The starting design is a nanobody against a tyrosine-type recombinase/integrase from Campylobacter lanienae. All structures and outcomes here come from computation, with no affinity measured.

Target: MDNKLDLSTKRAIYLQILCVNRPINTASAKWSDIDLENKIWTIPANQMKTKSAHEITLSSYAFKILKEQHMFKIIDSPFVFPALNANGHLHRDTISKAIRNLGG

Starting nanobody: QVQLQESGGGLVQPGGSLRLSCAASGSVSNLIRMGWYRQTPGNQRELVATINKYGIKRYADSLKGRFTISRENAENTVYLQMNSLKPEDTAIYYCKYELPGRTSPYVSYWGQGTQVTVSS

This is the structural model for those sequences.
């Protein structure tokens, strides 16, 4: 992992790898779609190629990452990975680039 | 500022049915998730069923097929239809509503619970 990335961005990359979903799903994740008590992450239908929502069961490591991201939340945002940009959340390209670099 | 009240509990014979309801007072716009949980003495609260804002329902595996969760959006009411009740279903049943939080991802509100007793 590139040590120049902030911790929130590193958590997003780890979560992406653990859950094997699309980078946009991780980058735009909302807390309202994550059930920490039951360890379920719902991907809304509008983010799926199918027209139905998809549930991801969180592994122990994925759950730990999300708990840590929540515990160290600094700004008031509906997004799991907030950013000061027009979208309000981490760019998917940040995750995509990081995944490519792990391959190289 | 949300207060929840369960109703519909009581004593029922094995094989019987009960319908629990949970009504909310106060502002409940933008509900994220609603659910039913149950607790027996000396044990942790366990999941019974949830329904999220997309209408996706989730049930504890042991209860699949016997219990049905539903919601009435106009009145912000959640129901639990319990069929084919067994003595092991005896517990206090709690409803939970989750709404958006300001400094947390969501805020949970719990009802006070309603007793369900299944006994011959």
């Amino acid at each position: 992992m590139d040590n120049k990335l902030d911790l929130s961005t590193k958590r997003a990359i780890y979560l992406q790898i653990l859950c094997v979903n699309r980078p946009i799903n991780t980058a735009s994740a909302k807390w309202s779609d994550i059930d920490l008590e039951n360890k379920i992450w719902t991907i809304p239908a509008n983010q799926m190629k199918t027209k139905s929502a998809h549930e991801i069961t969180l592994s122990s490591y994925a759950f730990k990452i999300l708990k840590e991201q929540h515990m160290f939340k600094i700004i008031d945002s509906p997004f799991v990975f907030p950013a000061l940009n027009a979208n309000g959340h981490l760019h998917r390209d940040t995750i995509s680039k990081a995944i490519r670099n792990l391959g190289g | 500022q949300v207060q929840l009240q369960e109703s519909g509990g009581g004593l029922v014979q094995p094989g019987g049915s009960l319908r629990l309801s949970c009504a909310a007072s106060g502002s409940v716009s933008n509900l994220i998730r609603m659910g039913w949980y149950r607790q027996t003495p000396g044990n942790q609260r366990e999941l019974v069923a949830t329904i999220n804002k997309y209408g996706i329902k989730r049930y504890a595996d042991s209860l699949k097929g016997r219990f049905t969760i539903s919601r009435e959006n106009a009145e912000n009411t959640v129901y639990l239809q319990m069929n084919s009740l067994k003595p092991e279903d005896t517990a206090i049943y709690y409803c939970k509503y989750e709404l958006p939080g300001r400094t947390s991802p969501y805020v949970s509100y719990w009802g006070q619970g309603t007793q369900v007793t299944v006994s011959s």

Numbering runs sequentially along each chain, rather than by an antibody scheme. In CDR1, the binder's Arg33 forms a salt bridge with target Asp35. In CDR2, Tyr54 hydrogen-bonds to target Asp33, and Arg58 rests on target Ile40. In CDR3, Lys96 and Arg102 pair with target Glu37 and Asp76, Glu98 lies near target Glu37, and Pro105 sits against target Trp31 and His70. Each mutant is compared with the parent sequence, the best design so far.

Is S104Y, in CDR3, an upgrade?

Result: No, it is predicted to be a sidegrade, and Ser104 stays. Serine and tyrosine both only graze target His70 and Lys73, so the ring seems to add nothing useful.

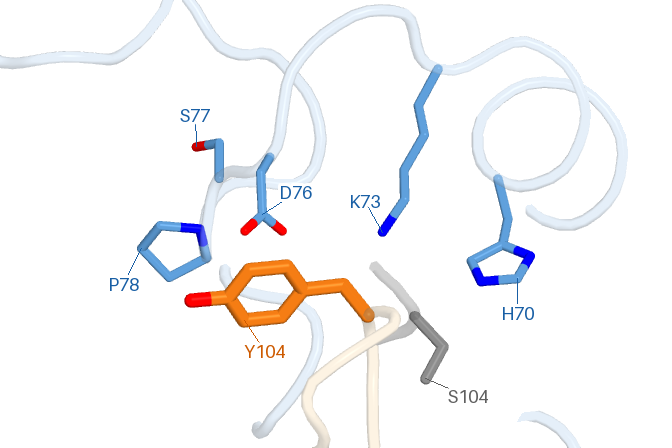
S104Y near target His70 and Lys73, with the old side chain gray, the new one orange and target residues blue. In every panel, a dashed line is a polar contact in that particular model; the discussion ignores those that don't recur across predictions.

Does binding get worse or better with R58H, in CDR2?

Result: Better, the prediction says, and His58 is kept. Histidine retains arginine's contact with target Ile40, and also packs against and hydrogen-bonds to target Glu55. The compact polar ring may fit better here, although nearby contacts change too.

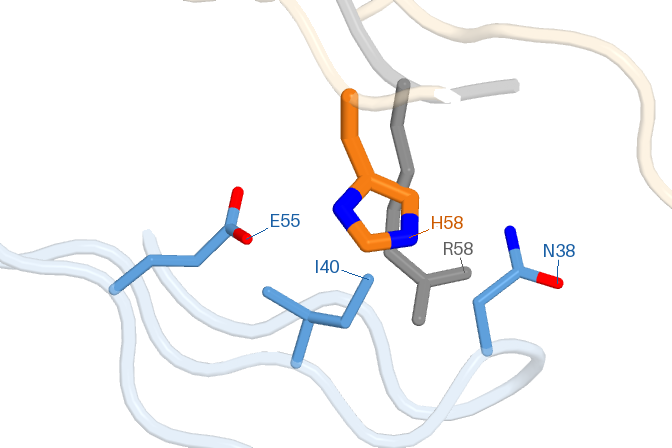
R58H with target Asn38, Ile40 and Glu55.

What does R33N, in CDR1, do to binding?

Result: It greatly weakens predicted binding and is discarded. Arginine forms a salt bridge with target Asp35, whereas the mutant cannot be placed reliably on the target. Short, neutral asparagine probably lacks the charge and reach required.

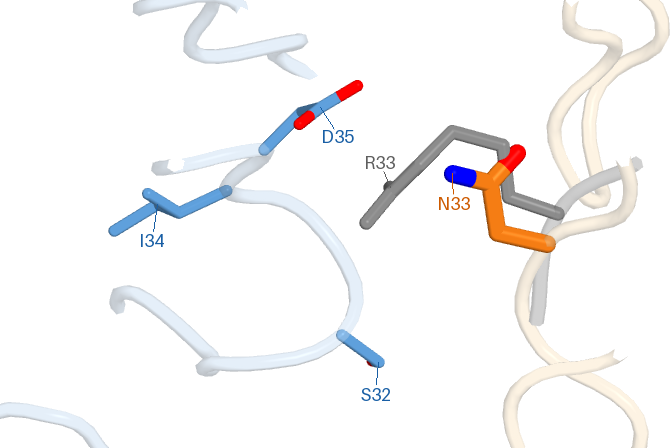
R33N beside target Ser32, Ile34 and Asp35.

In which direction does R33K shift affinity?

Result: Upward; predicted affinity rises, and Lys33 joins the parent sequence. Lysine preserves the bridge to target Asp35 and adds one to target Glu37. Taken with the asparagine mutant, this suggests that the site needs a positive charge, best placed where it serves both acids.

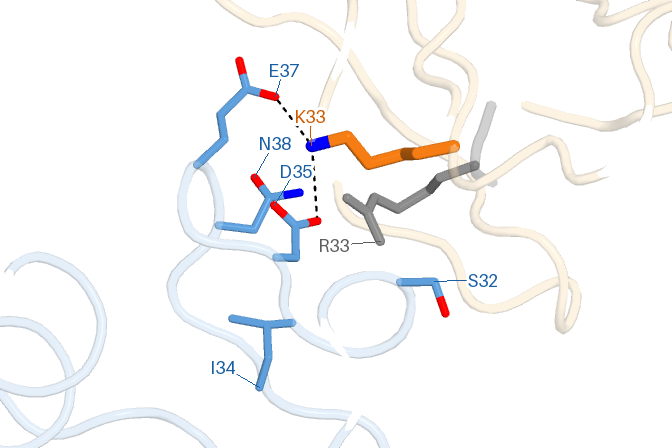
R33K with target Asp35 and Glu37.

Would you expect T103I, in CDR3, to loosen the binder's hold?

Result: No, the modelled hold tightens, and Ile103 is carried forward. The backbone hydrogen bond to target Lys73 survives, while isoleucine adds packing against target Ile74, Ile75 and Asp76. A larger nonpolar side chain plausibly suits this partly hydrophobic stretch.

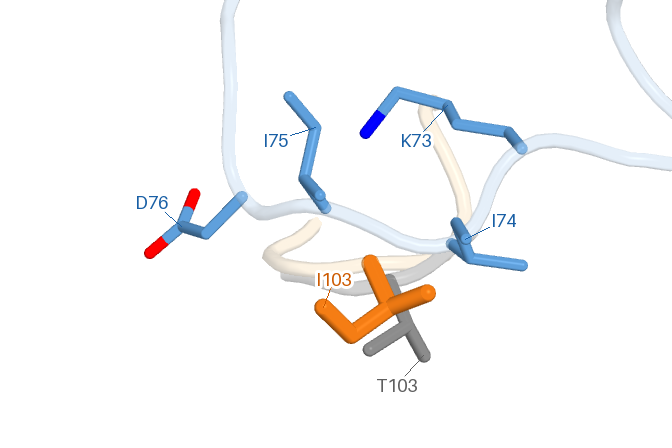
T103I along target Lys73, Ile74, Ile75 and Asp76.

Does the CDR3 mutant Y106I hold the target as well as its parent?

Result: No, it is predicted to hold less well and is dropped. In this parent, Tyr106 hydrogen-bonds to the backbone of target Trp31 and Ile34 and packs against target Trp31 and His70. Isoleucine, lacking ring and hydroxyl, only brushes target Trp31 and Ser32. The backbone bonds from binder Arg102 and Ile103 to target Lys73 also disappear.

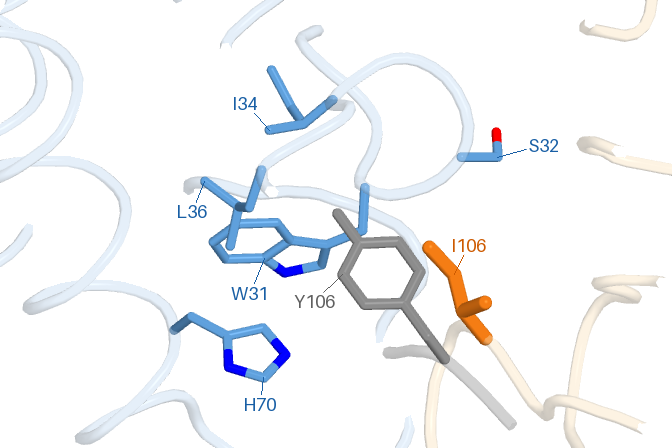
Y106I near target Trp31, Ser32, Ile34 and His70.

Is Y106F an upgrade?

Result: No, it is a predicted downgrade, so tyrosine stays. Phenylalanine keeps the ring but loses the hydrogen bonds, and lies against target Leu36 and Glu37 instead. Since only the hydroxyl is removed, that group appears to matter in this parent.

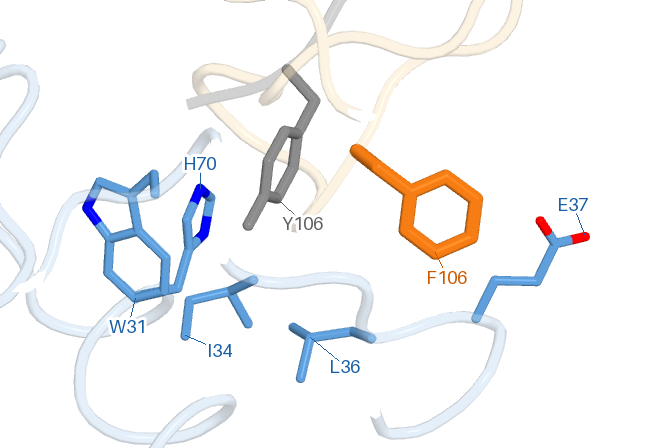
Y106F with target Trp31, Ile34, Leu36, Glu37 and His70.

Does binding get worse or better with Y106V?

Result: Worse, by prediction, and valine is set aside. Like isoleucine, it scarcely reaches target Trp31 and Ser32, and the same bonds to target Lys73 are lost. None of these nonpolar replacements can supply tyrosine's hydrogen bonds, which may explain their shared outcome.

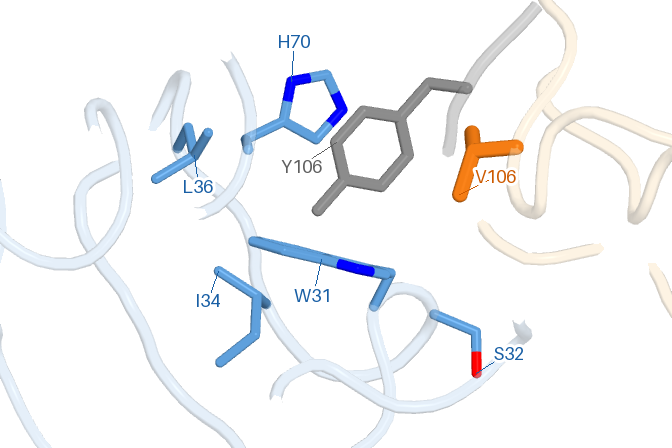
Y106V near target Trp31, Ser32, Ile34 and His70.

What does H58N do to binding?

Result: It weakens predicted binding, so His58 remains. In this parent histidine rests against target Asn38, and asparagine does the same. The contacts do not explain the difference.

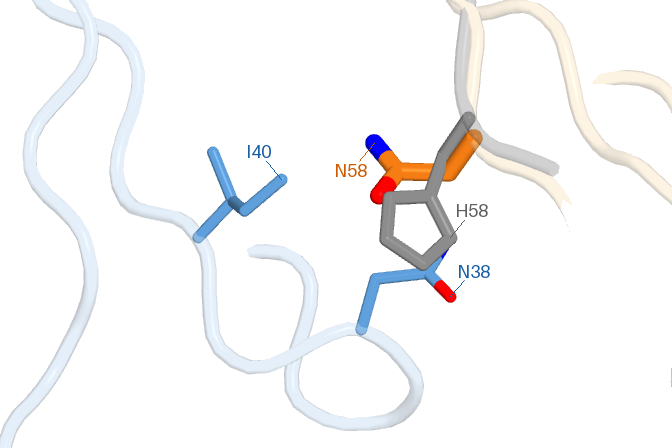
H58N beside target Asn38 and Ile40.

In which direction do I32N in CDR1 and R102N and P105Q in CDR3 together shift affinity?

Result: Sharply downward in the prediction, and none is kept. Position 32 loses its packing on target Ser32, position 102 its backbone bond to target Lys73, and position 105 its packing on target Trp31, His70 and Lys73. The new amides make only glancing contact, but the blame cannot be assigned to any one substitution.

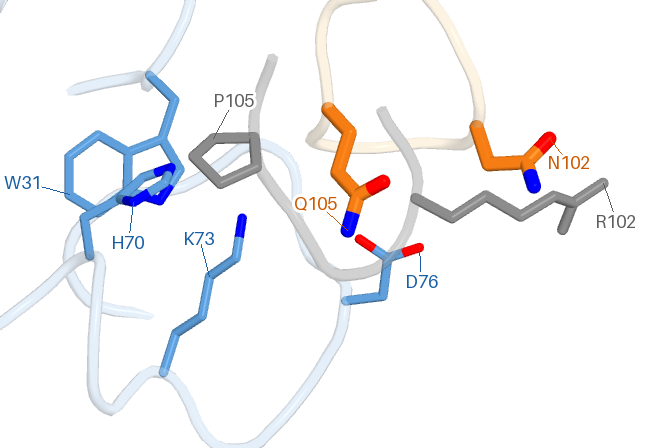
P105Q and R102N with target Trp31, His70, Lys73 and Asp76.

Would you expect Y54P, in CDR2, to loosen the hold?

Result: Yes, the predicted hold loosens greatly, and Tyr54 stays. Tyrosine hydrogen-bonds to target Asp33 and packs against that residue, Thr42 and Pro44. With proline, no dependable binding arrangement emerges. It removes the aromatic ring and hydroxyl and may also distort the loop.

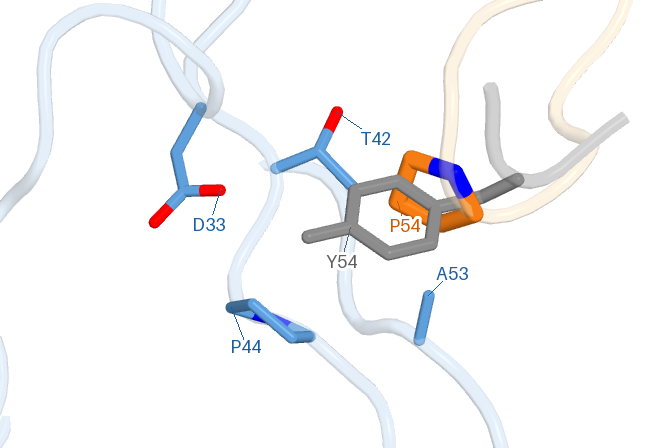
Y54P with target Asp33, Thr42, Pro44 and Ala53.

Does the CDR3 mutant K96Y hold on as well as its parent?

Result: No, it is predicted to hold far less well and is rejected. Lysine forms a salt bridge with target Glu37, while the mutant's position on the target is uncertain. Lost charge, added bulk or both could be responsible.

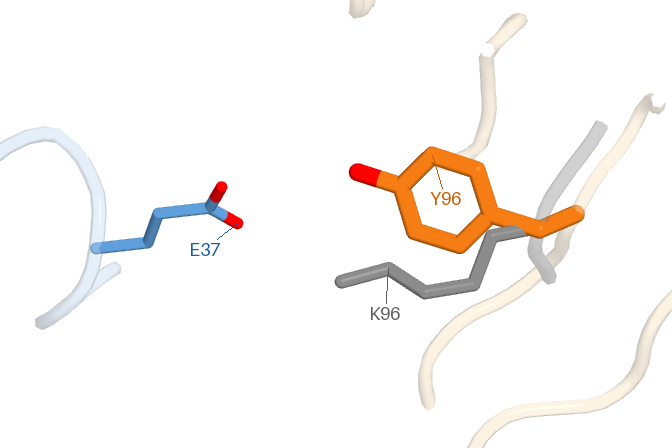
K96Y opposite target Glu37.

Is E98L, in CDR3, an upgrade?

Result: Yes, a predicted upgrade, and Leu98 enters the parent sequence. Glutamate has no consistent partner, whereas leucine packs against target Glu37. Removing a negative charge near an acidic patch probably helps. The binder also shifts, which complicates the explanation: its Asn52 gains a hydrogen bond to target Thr42, while framework Tyr37 loses contact with target Glu37.

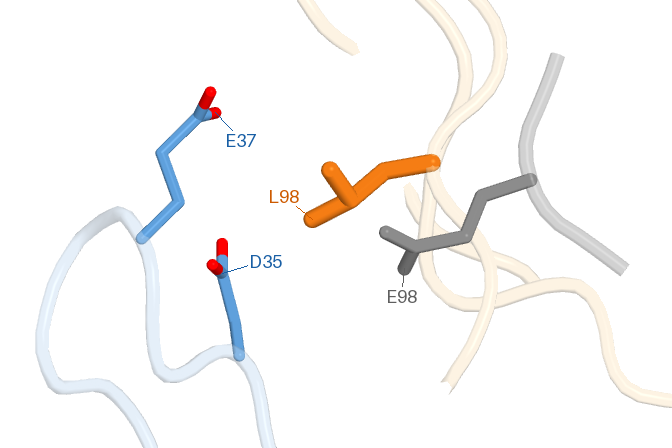
E98L near target Asp35 and Glu37.

Does binding get worse or better with P100A, R102K and Y106I together in CDR3?

Result: Better, according to the prediction, and all three are kept. Ala100 packs against target Trp31 and Ser32, as proline does. Where Arg102 only skims the target, Lys102 makes a backbone bond to target Lys73 and a salt bridge with target Asp76. This could contribute, though no substitution is isolated.

Ile106 takes over tyrosine's packing on target Leu36 and Glu37. In this shifted parent, Tyr106 already lacks its earlier hydrogen bonds, which may be why a substitution that hurts alone in the earlier parent is accommodated here.

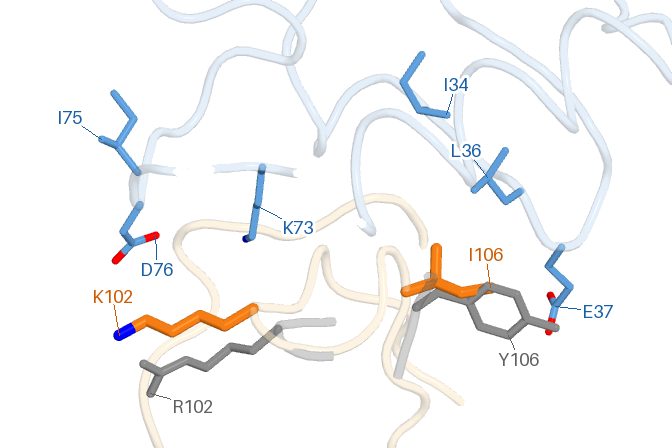
Y106I and R102K with target Leu36, Glu37, Lys73 and Asp76.

What does H58R do to binding?

Result: Nothing notable; predicted binding holds steady, and His58 stays. Histidine's hydrogen bond and packing with target Glu55 give way to a salt bridge with the same residue. Arginine now engages Glu55, as it does not in the starting design, which may explain why it matches histidine here.

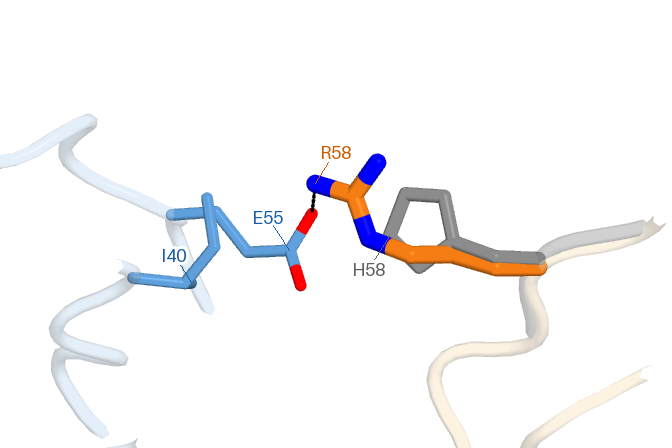
H58R with target Ile40 and Glu55.

In which direction does I32W, in CDR1, shift affinity?

Result: Steeply downward in the prediction, so Ile32 is retained. Isoleucine nestles against target Ser32, Ile34 and Asp35, and the mutant yields no trustworthy complex. Tryptophan is probably too large for the space.

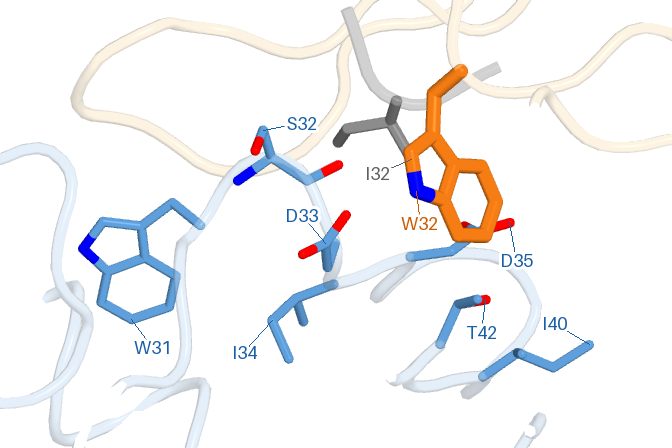
I32W among target Trp31, Ser32, Asp33, Ile34 and Asp35.

The best design overall carries R33K, R58H, E98L, P100A, R102K, T103I and Y106I. It is predicted to bind far better than the starting nanobody, with a confidently modelled interface.

Final nanobody: QVQLQESGGGLVQPGGSLRLSCAASGSVSNLIKMGWYRQTPGNQRELVATINKYGIKHYADSLKGRFTISRENAENTVYLQMNSLKPEDTAIYYCKYLLAGKISPIVSYWGQGTQVTVSS

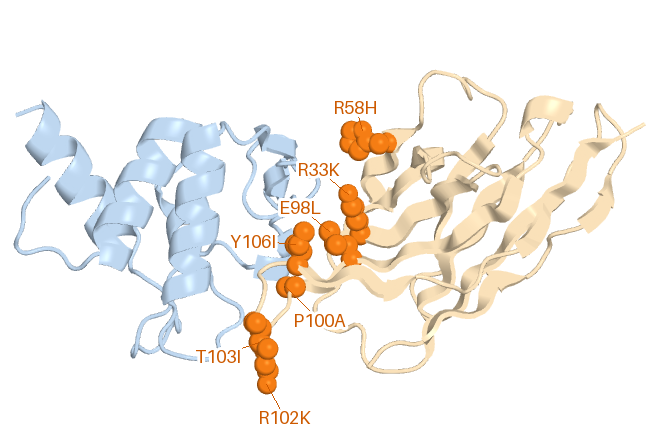
The final complex, with the target pale blue, the binder pale orange and side chains that differ from the start as orange spheres.

The predictions favor a binder that meets this target's acids with positive charge: Lys33 for target Asp35 and Glu37, Lys96 for target Glu37 and, less certainly, Lys102 for target Asp76. They favor Tyr54 across target Asp33, Thr42 and Pro44, and histidine or a well-placed arginine at binder position 58 for target Glu55. Moderately sized nonpolar side chains suit binder positions 32, 98 and 103, while the CDR3 backbone bonds to target His70 and Lys73.

Binder position 106 depends on context: tyrosine is preferred while it can hydrogen-bond to the target's backbone, and isoleucine serves in the final combination against target Leu36 and Glu37. The predictions argue against losing the charge at binder position 33 or 96, and against tryptophan at 32, proline at 54, asparagine at 58 or glutamate at 98.